The target is bacterial holo-[acyl-carrier-protein] synthase.

Target sequence: MIIGIGSDLIDIRRIEKTLARHGSRFTERVFTERERAKAESRKRQADTYAKRFAAKEACSKALGTGLSHGVFWRDMEVINLPSGKPTMSLTNGAEVRLQSMMPEGMKAVVHLSITDEYPMAQAFVIIEAVPA

Starting nanobody, numbered sequentially along the chain: EVQLLESGGGLVQPGGSLRLSCAASGRTSSIFVMAWFRQAPGKERELVSEIDRFGNTKYADSVKGRFTISRDNSKNTLYLQMNSLKPEDTAVYYCNALLLRGIDVSEYWGQGTLVTVSS

The predicted pose of the binder on its target:
């Protein structure tokens, strides 16, 4: 049963400007250490940062909160499954919100799709409730 | 369209204490980090401390254990408690805020408040 949906579209060039001007003050507050390590290992760091940012925005919309009610940037981490498929790991306030949305006897599955075509990056998040 | 107003600076003896305040007004809901910077005469502006909206803090090594940053979200006010002050803490102290609106980061500065530590 689908219980949340969100999407976000980002201009990578705006991330490029933010990275150049604010550096780690921005990245350390928005991205986890694991996310920063991945982005900084890539030739086009801004593309990876933009995709992660779009994923967090999409996820916050799927939660129905935006970046409020205890839902913060680093609590929505983009990770890869063993298969290489991207998904999201929710912690702290984001996890609390996610569990509050679940009907009795159900568990959450978070689906993430990310794409980019310079200068744009897009993410799409679906939150699904499935039998526990 | 965020305004920052510092207060609490002044003259204090070595070993003394001061508490700086920074009142934020305007569209403050988008602030994701606030900070104190300082600039001593003839030196570059440096980060003293910063705090995010979950209360996570950072401190410059030179002030760890002596300074405490805090934020009162109900009043949109940032504080810096400065204890065990030294002459090298003499500077103009600036309040700073970063706002995240979509993917844009906007930076705002206060006018500064002077702290003088001398006997």
């Amino acid at each position: 049963m689908i219980i949340g949906i969100g999407s976000d579209l980002i201009d990578i060039r705006r991330i490029e400007k933010t990275l150049a001007r604010h550096g780690s003050r921005f990245t350390e507050r928005v991205f986890t250490e694991r996310e920063r390590a991945k982005a900084e290992s890539r030739k086009r760091q801004a593309d990876t940062y933009a995709k992660r940012f779009a994923a967090k925005e999409a996820c916050s919309k799927a939660l129905g909160t935006g970046l409020s009610h205890g839902v913060f940037w680093r609590d929505m981490e983009v990770i890869n499954l063993p298969s290489g498929k991207p998904t999201m790991s929710l912690t702290n306030g984001a996890e609390v919100r996610l569990q509050s949305m679940m009907p009795e006897g159900m568990k959450a599955v978070v689906h993430l799709s990310i794409t980019d075509e310079y200068p744009m990056a897009q993410a799409f998040v679906i939150i699904e409730a499935v039998p526990a | 369209e965020v305004q920052l107003l510092e207060s609490g600076g002044g003259l204090v003896q070595p070993g003394g204490s001061l508490r700086l305040s920074c009142a934020a007004s305007g569209r403050t809901s988008s602030i994701f980090v606030m900070a104190w910077f300082r600039q001593a005469p003839g030196k570059e502006r440096e980060l003293v401390s910063e705090i995010d909206r979950f209360g996570n803090t950072k401190y410059a090594d030179s002030v760890k254990g002596r300074f405490t940053i805090s934020r009162d979200n109900s009043k949109n006010t940032l504080y810096l408690q400065m204890n065990s002050l030294k002459p090298e803490d003499t500077a103009v102290y600036y309040c700073n805020a970063l706002l995240l609106r979509g993917i844009d980061v906007s930076e705002y500065w206060g006018q500064g408040t002077l702290v003088t530590v001398s006997s």

All structures here are computer models, and every binding effect is a prediction drawn from them, not a measurement.

The first candidate carries V33L/N56L, and the predicted result is an improvement. In the binder's CDR1, Val33 only grazes target Arg25 and Arg29, whereas the longer Leu33 packs against both. In CDR2, Asn56 lightly touches target Arg29 and Arg74, and Leu56 brushes Arg29 alone. Arginine's hydrocarbon stem can pair with a nonpolar side chain, so Leu33 is the likelier contributor, though neither edit is tested alone. Both are carried forward.

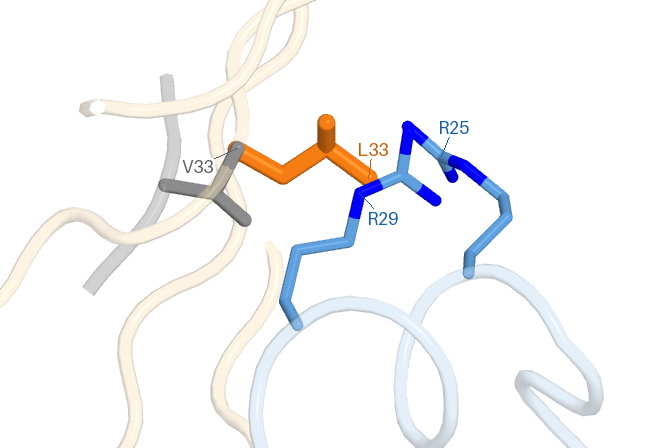
V33L beside target Arg25 and Arg29, with the old side chain gray, the new one orange and target residues blue. These views use one predicted model apiece and draw its polar contacts as dashes; the text counts only contacts that most of the models share.

For the D52S/I103V candidate, predicted affinity falls sharply relative to the best design so far. Asp52 in CDR2 forms a salt bridge with target Arg29, while Ile103 in CDR3 packs against target Ile10, Arg14, Ile15 and Phe53. The edited binder has no reliable modeled position on the target. Serine gives up a charge and valine a carbon, and either loss could matter. Neither edit is kept.

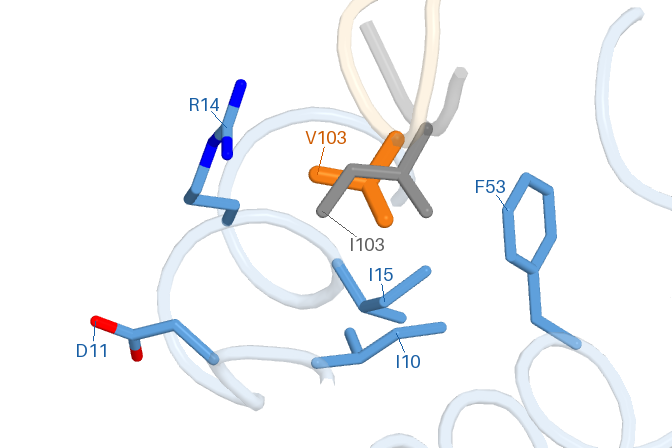
I103V with target Ile10, Arg14, Ile15 and Phe53.

The expected effect of F32Y/G102I on affinity is strongly detrimental. Phe32 in CDR1 rests against target Phe26 and Arg29, and Gly102 in CDR3 skims target Phe53, Glu57 and Trp73. No dependable complex emerges, so the new contacts are unknown. The added hydroxyl may suit its surroundings poorly, or isoleucine may restrict a loop that needs glycine's flexibility. Both edits are discarded.

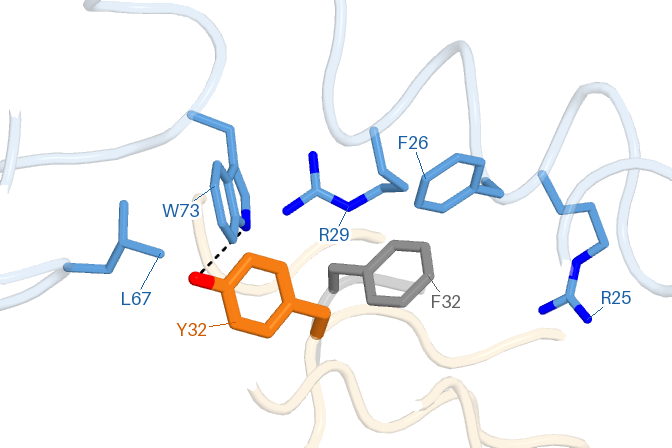
F32Y with target Arg25, Phe26, Arg29 and Trp73.

The L98Y/E107S edits are predicted to compromise affinity severely. Both lie in CDR3, where Leu98 packs against target Arg25, and Glu107 pairs with that arginine's charge and touches target His22. The candidate cannot be placed with confidence and is dropped. Enlarging one partner of Arg25 while neutralizing another plausibly disrupts the fit around it.

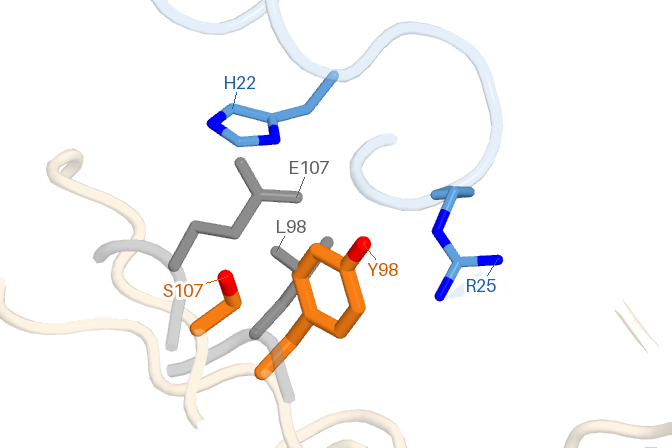
L98Y/E107S with target His22 and Arg25.

In prediction, R53P/F54A is an improvement. These CDR2 positions pack against Phe72, on a target loop, both before and after the edits, so large side chains seem unnecessary here. Nearby, binder Leu56 gains a backbone hydrogen bond to target Arg29, and binder Lys58 is no longer close to that arginine's like charge, although binder Glu50 now approaches the negative target Glu28. Proline may stiffen the loop, and removing an arginine may help against this positively charged surface. The pair joins the best design so far.

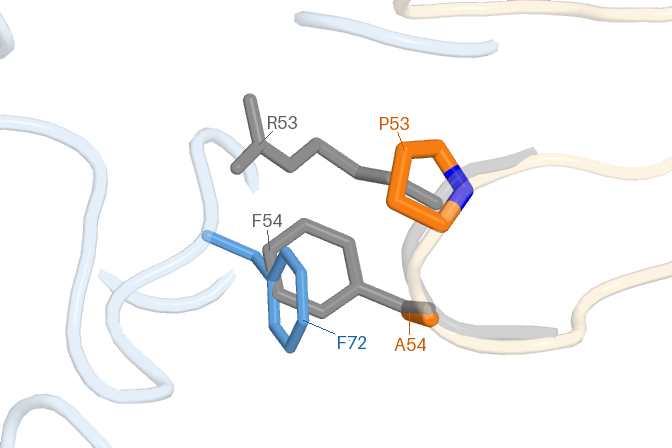
R53P/F54A beside target Phe72, with the old binder laid onto the new pose.

With D52W/D104K, computed affinity drops steeply. Asp52 in CDR2 by now bridges to target Arg29 and Arg74, and Asp104 in CDR3 to target Arg14. The model settles on no convincing arrangement for the candidate. Both acids are gone, one replaced by a bulky ring and the other by a charge that should repel arginine, which probably explains the loss. The aspartates stay.

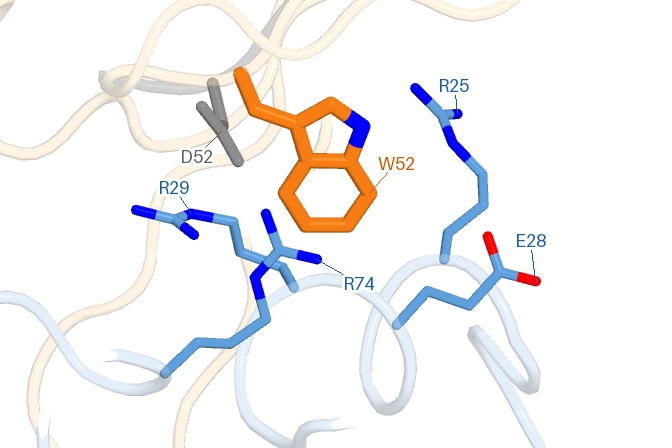
D52W with target Arg25, Glu28, Arg29 and Arg74.

The modeled effect of N96G/G102Y, both in CDR3, is highly detrimental. Asn96 hydrogen-bonds to target Arg25, whereas Gly96 makes no consistent contact. Tyr102 reaches much farther than glycine, packing against target Asp8, Arg14, Phe53 and Glu57 and hydrogen-bonding to Asp8 and the Leu9 backbone. Yet target Arg25 also loses binder Leu98, Glu107 and the framework residue Phe37. The new contacts apparently cannot repay the loss of this cluster, and the candidate is set aside.

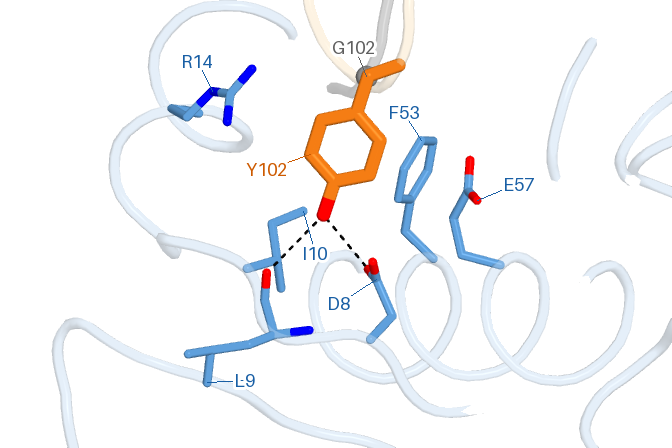
G102Y with target Asp8, Leu9, Arg14, Phe53 and Glu57.

L56W/L98E is expected to weaken binding greatly. Leu56 in CDR2 holds target Arg29 through a backbone hydrogen bond, and Leu98 in CDR3 lies against target Arg25. The binder's placement becomes too uncertain to interpret. Glutamate might seem a natural partner for arginine, but position 98 may need leucine's nonpolar shape, and tryptophan may crowd CDR2. Neither edit is retained.

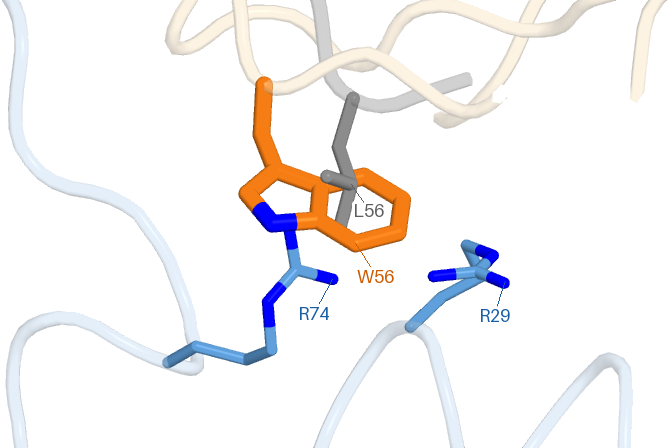
L56W with target Arg29 and Arg74.

F32Y/L100I amounts to a large predicted setback. In CDR1, Tyr32 leaves phenylalanine's partners, target Phe26 and Arg29, for target Phe72 and Trp73, hydrogen-bonding to the latter's backbone. In CDR3, Leu100 touches target Phe26, Phe53 and Trp73, but Ile100 keeps only Trp73. Binder Leu33 and Asp52 also lose their packing on target Arg25 and Arg29, respectively. This aromatic patch seems sensitive to even an added hydroxyl or a shifted branch. The best design so far is unchanged.

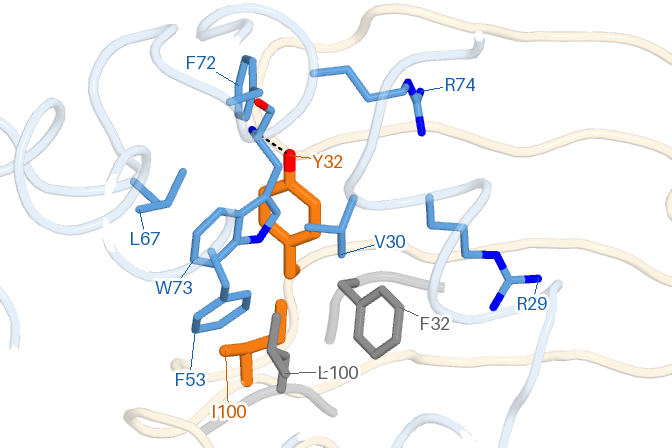
F32Y/L100I with target Arg29, Phe53, Phe72 and Trp73.

For the A54P candidate, predicted affinity rises. Alanine and proline at this CDR2 position both pack against target Phe72, so the contacts do not explain the gain. A second proline beside binder Pro53 may hold the loop closer to its bound shape. The edit is carried forward.

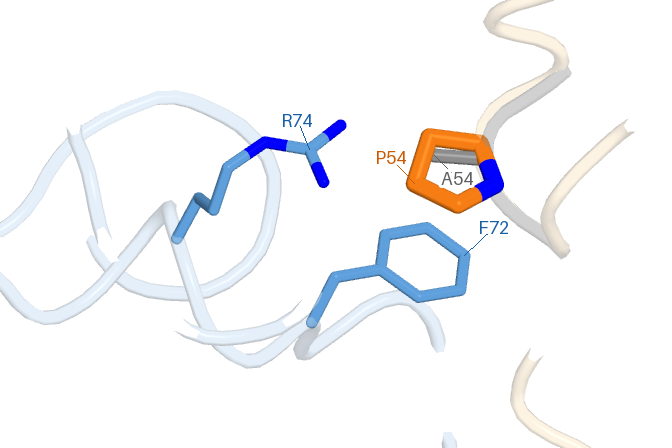
A54P with target Phe72 and Arg74.

From I103V alone, essentially no effect on affinity is expected. Val103 in CDR3 keeps isoleucine's packing against target Ile10, Arg14, Ile15 and Phe53 and its backbone hydrogen bond to target Thr18, losing only target Phe26. This pocket appears to tolerate a slightly smaller nonpolar side chain. The result also points to D52S as the main problem in D52S/I103V, although the surrounding design has since changed. With nothing gained, Ile103 stays.

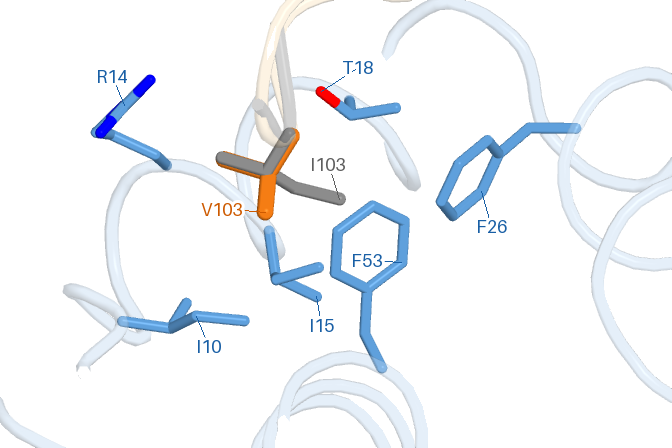
I103V with target Ile10, Arg14, Ile15, Phe26 and Phe53.

The CDR2 edits E50D/P54E compromise predicted affinity. Glu50 forms salt bridges with target Arg25 and Arg29, but the shorter Asp50 reaches only Arg29. Glu54 still touches target Phe72 and adds a salt bridge to target Arg74, while coming close to the like-charged target Asp75. Binder Pro53 loses target Phe72, and binder Glu107 regains target His22. Shorter reach, repulsion and a looser loop could each contribute, and the candidate is not adopted.

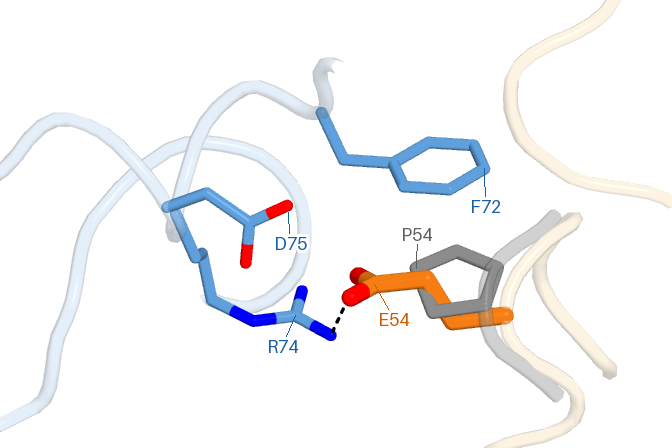
P54E with target Phe72, Arg74 and Asp75.

The computed outcome of L33W/I103Q is a major setback. Trp33 in CDR1 packs against target Arg25 and Arg29 as leucine does, but Arg25 loses binder Phe37 and its salt bridge with binder Glu50, and Arg29 loses its bridge with binder Asp52. In CDR3, Gln103 keeps target Ile10 and Arg14 and hydrogen-bonds to the target Asp11 backbone, giving up Ile15, Thr18, Phe26 and Phe53. The large ring may displace its neighbors, while the polar amide seems ill suited to a mostly nonpolar pocket. Both edits are dropped.

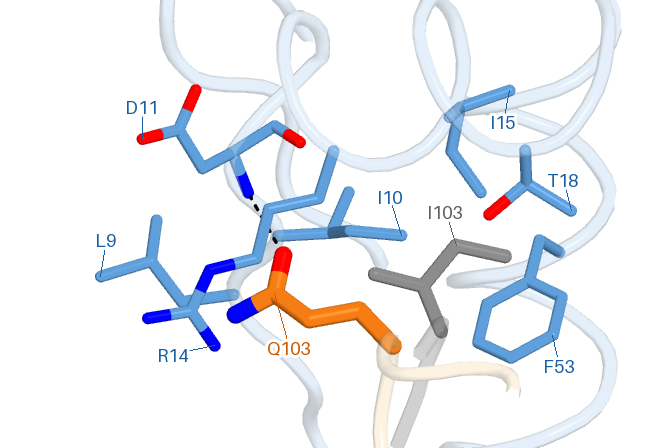
I103Q with target Ile10, Asp11, Arg14, Ile15 and Phe53.

With F32H/L33M in CDR1, modeled affinity falls far below that of the best design so far. Met33 preserves leucine's contacts with target Arg25 and Arg29, but His32 trades target Phe26 and Arg29 for Trp73. Binder Leu56 also loses its backbone hydrogen bond, and binder Leu100 its contact with target Phe53. As with tyrosine, a more polar ring at position 32 leaves Phe26, which makes histidine the likelier cause without proving it. Neither edit is kept.

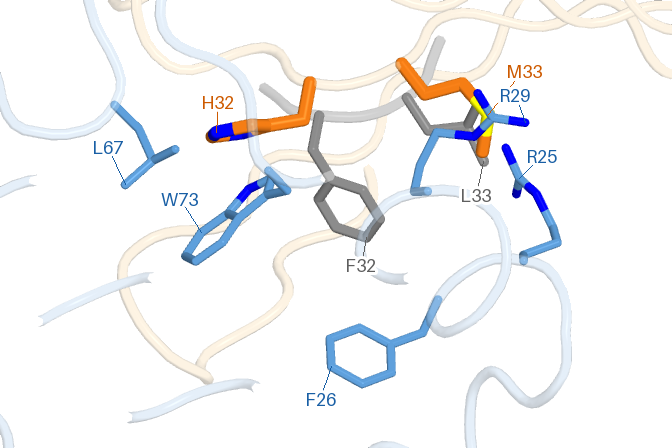
F32H/L33M with target Arg25, Phe26, Arg29 and Trp73.

The predicted effect of D52I/N96V is severely detrimental. Asp52 in CDR2 pairs with target Arg29 and Arg74, and Asn96 in CDR3 hydrogen-bonds to target Arg25. Neither nonpolar side chain can form such bonds, and no trustworthy complex is obtained. Serine, tryptophan and isoleucine at position 52 all accompany large losses, suggesting that its charge matters, though each comes with a second edit. Asp52 and Asn96 remain.

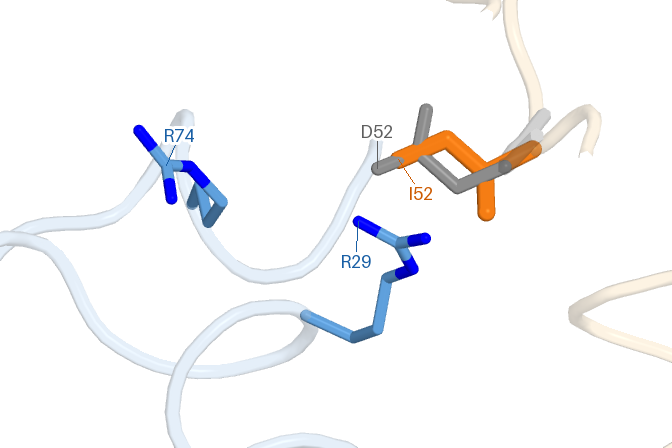
D52I with target Arg29 and Arg74.

The CDR2 edits P53E/K58I are expected to reduce affinity. Glu53 packs against target Phe72 as proline does, but Ile58 replaces lysine's salt bridge to target Glu28 with only glancing contact with Glu28 and Arg29. Binder Leu100 also slips off target Phe26. Losing the charge pair, proline's rigidity or both may be responsible, and the edits are discarded.

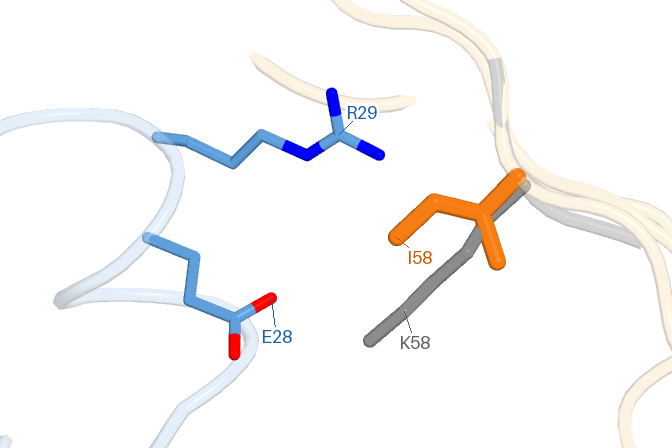
K58I with target Glu28 and Arg29.

The best design overall carries V33L/R53P/F54P/N56L. It is predicted to bind far better than the starting nanobody, and its interface is modeled with confidence.

Final sequence: EVQLLESGGGLVQPGGSLRLSCAASGRTSSIFLMAWFRQAPGKERELVSEIDPPGLTKYADSVKGRFTISRDNSKNTLYLQMNSLKPEDTAVYYCNALLLRGIDVSEYWGQGTLVTVSS

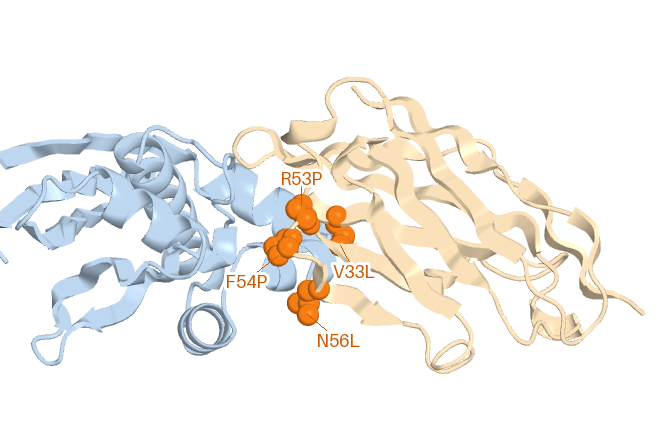
The final complex, with the target pale blue, the binder pale orange and the side chains that differ from the start as orange spheres.

The predictions favor a binder that surrounds the target's helical Arg25 and Arg29 with both charge and packing. Binder Glu50, Asp52 and Glu107 supply acids, Asn96 and the Leu56 backbone supply hydrogen bonds, and Leu33, Phe37 and Leu98 supply nonpolar surface. Two further charge pairs join binder Asp104 to target Arg14 and binder Lys58 to target Glu28.

The target's nonpolar patch around Ile15, Phe26, Phe53 and Trp73 appears to want closely fitted hydrophobic partners: binder Phe32, Leu100, Val105 and isoleucine or valine at 103. Against target Phe72, the models favor compact, rigid prolines at binder positions 53 and 54.

The changes to avoid, judging mostly from paired edits, are removing or shortening the arginine-facing acids, replacing Asn96 or Lys58 with nonpolar residues, making positions 32 or 103 more polar, and adding large side chains at 33, 56, 98 or 102. In these models, new contacts do not make up for disturbing the network around Arg25 and Arg29.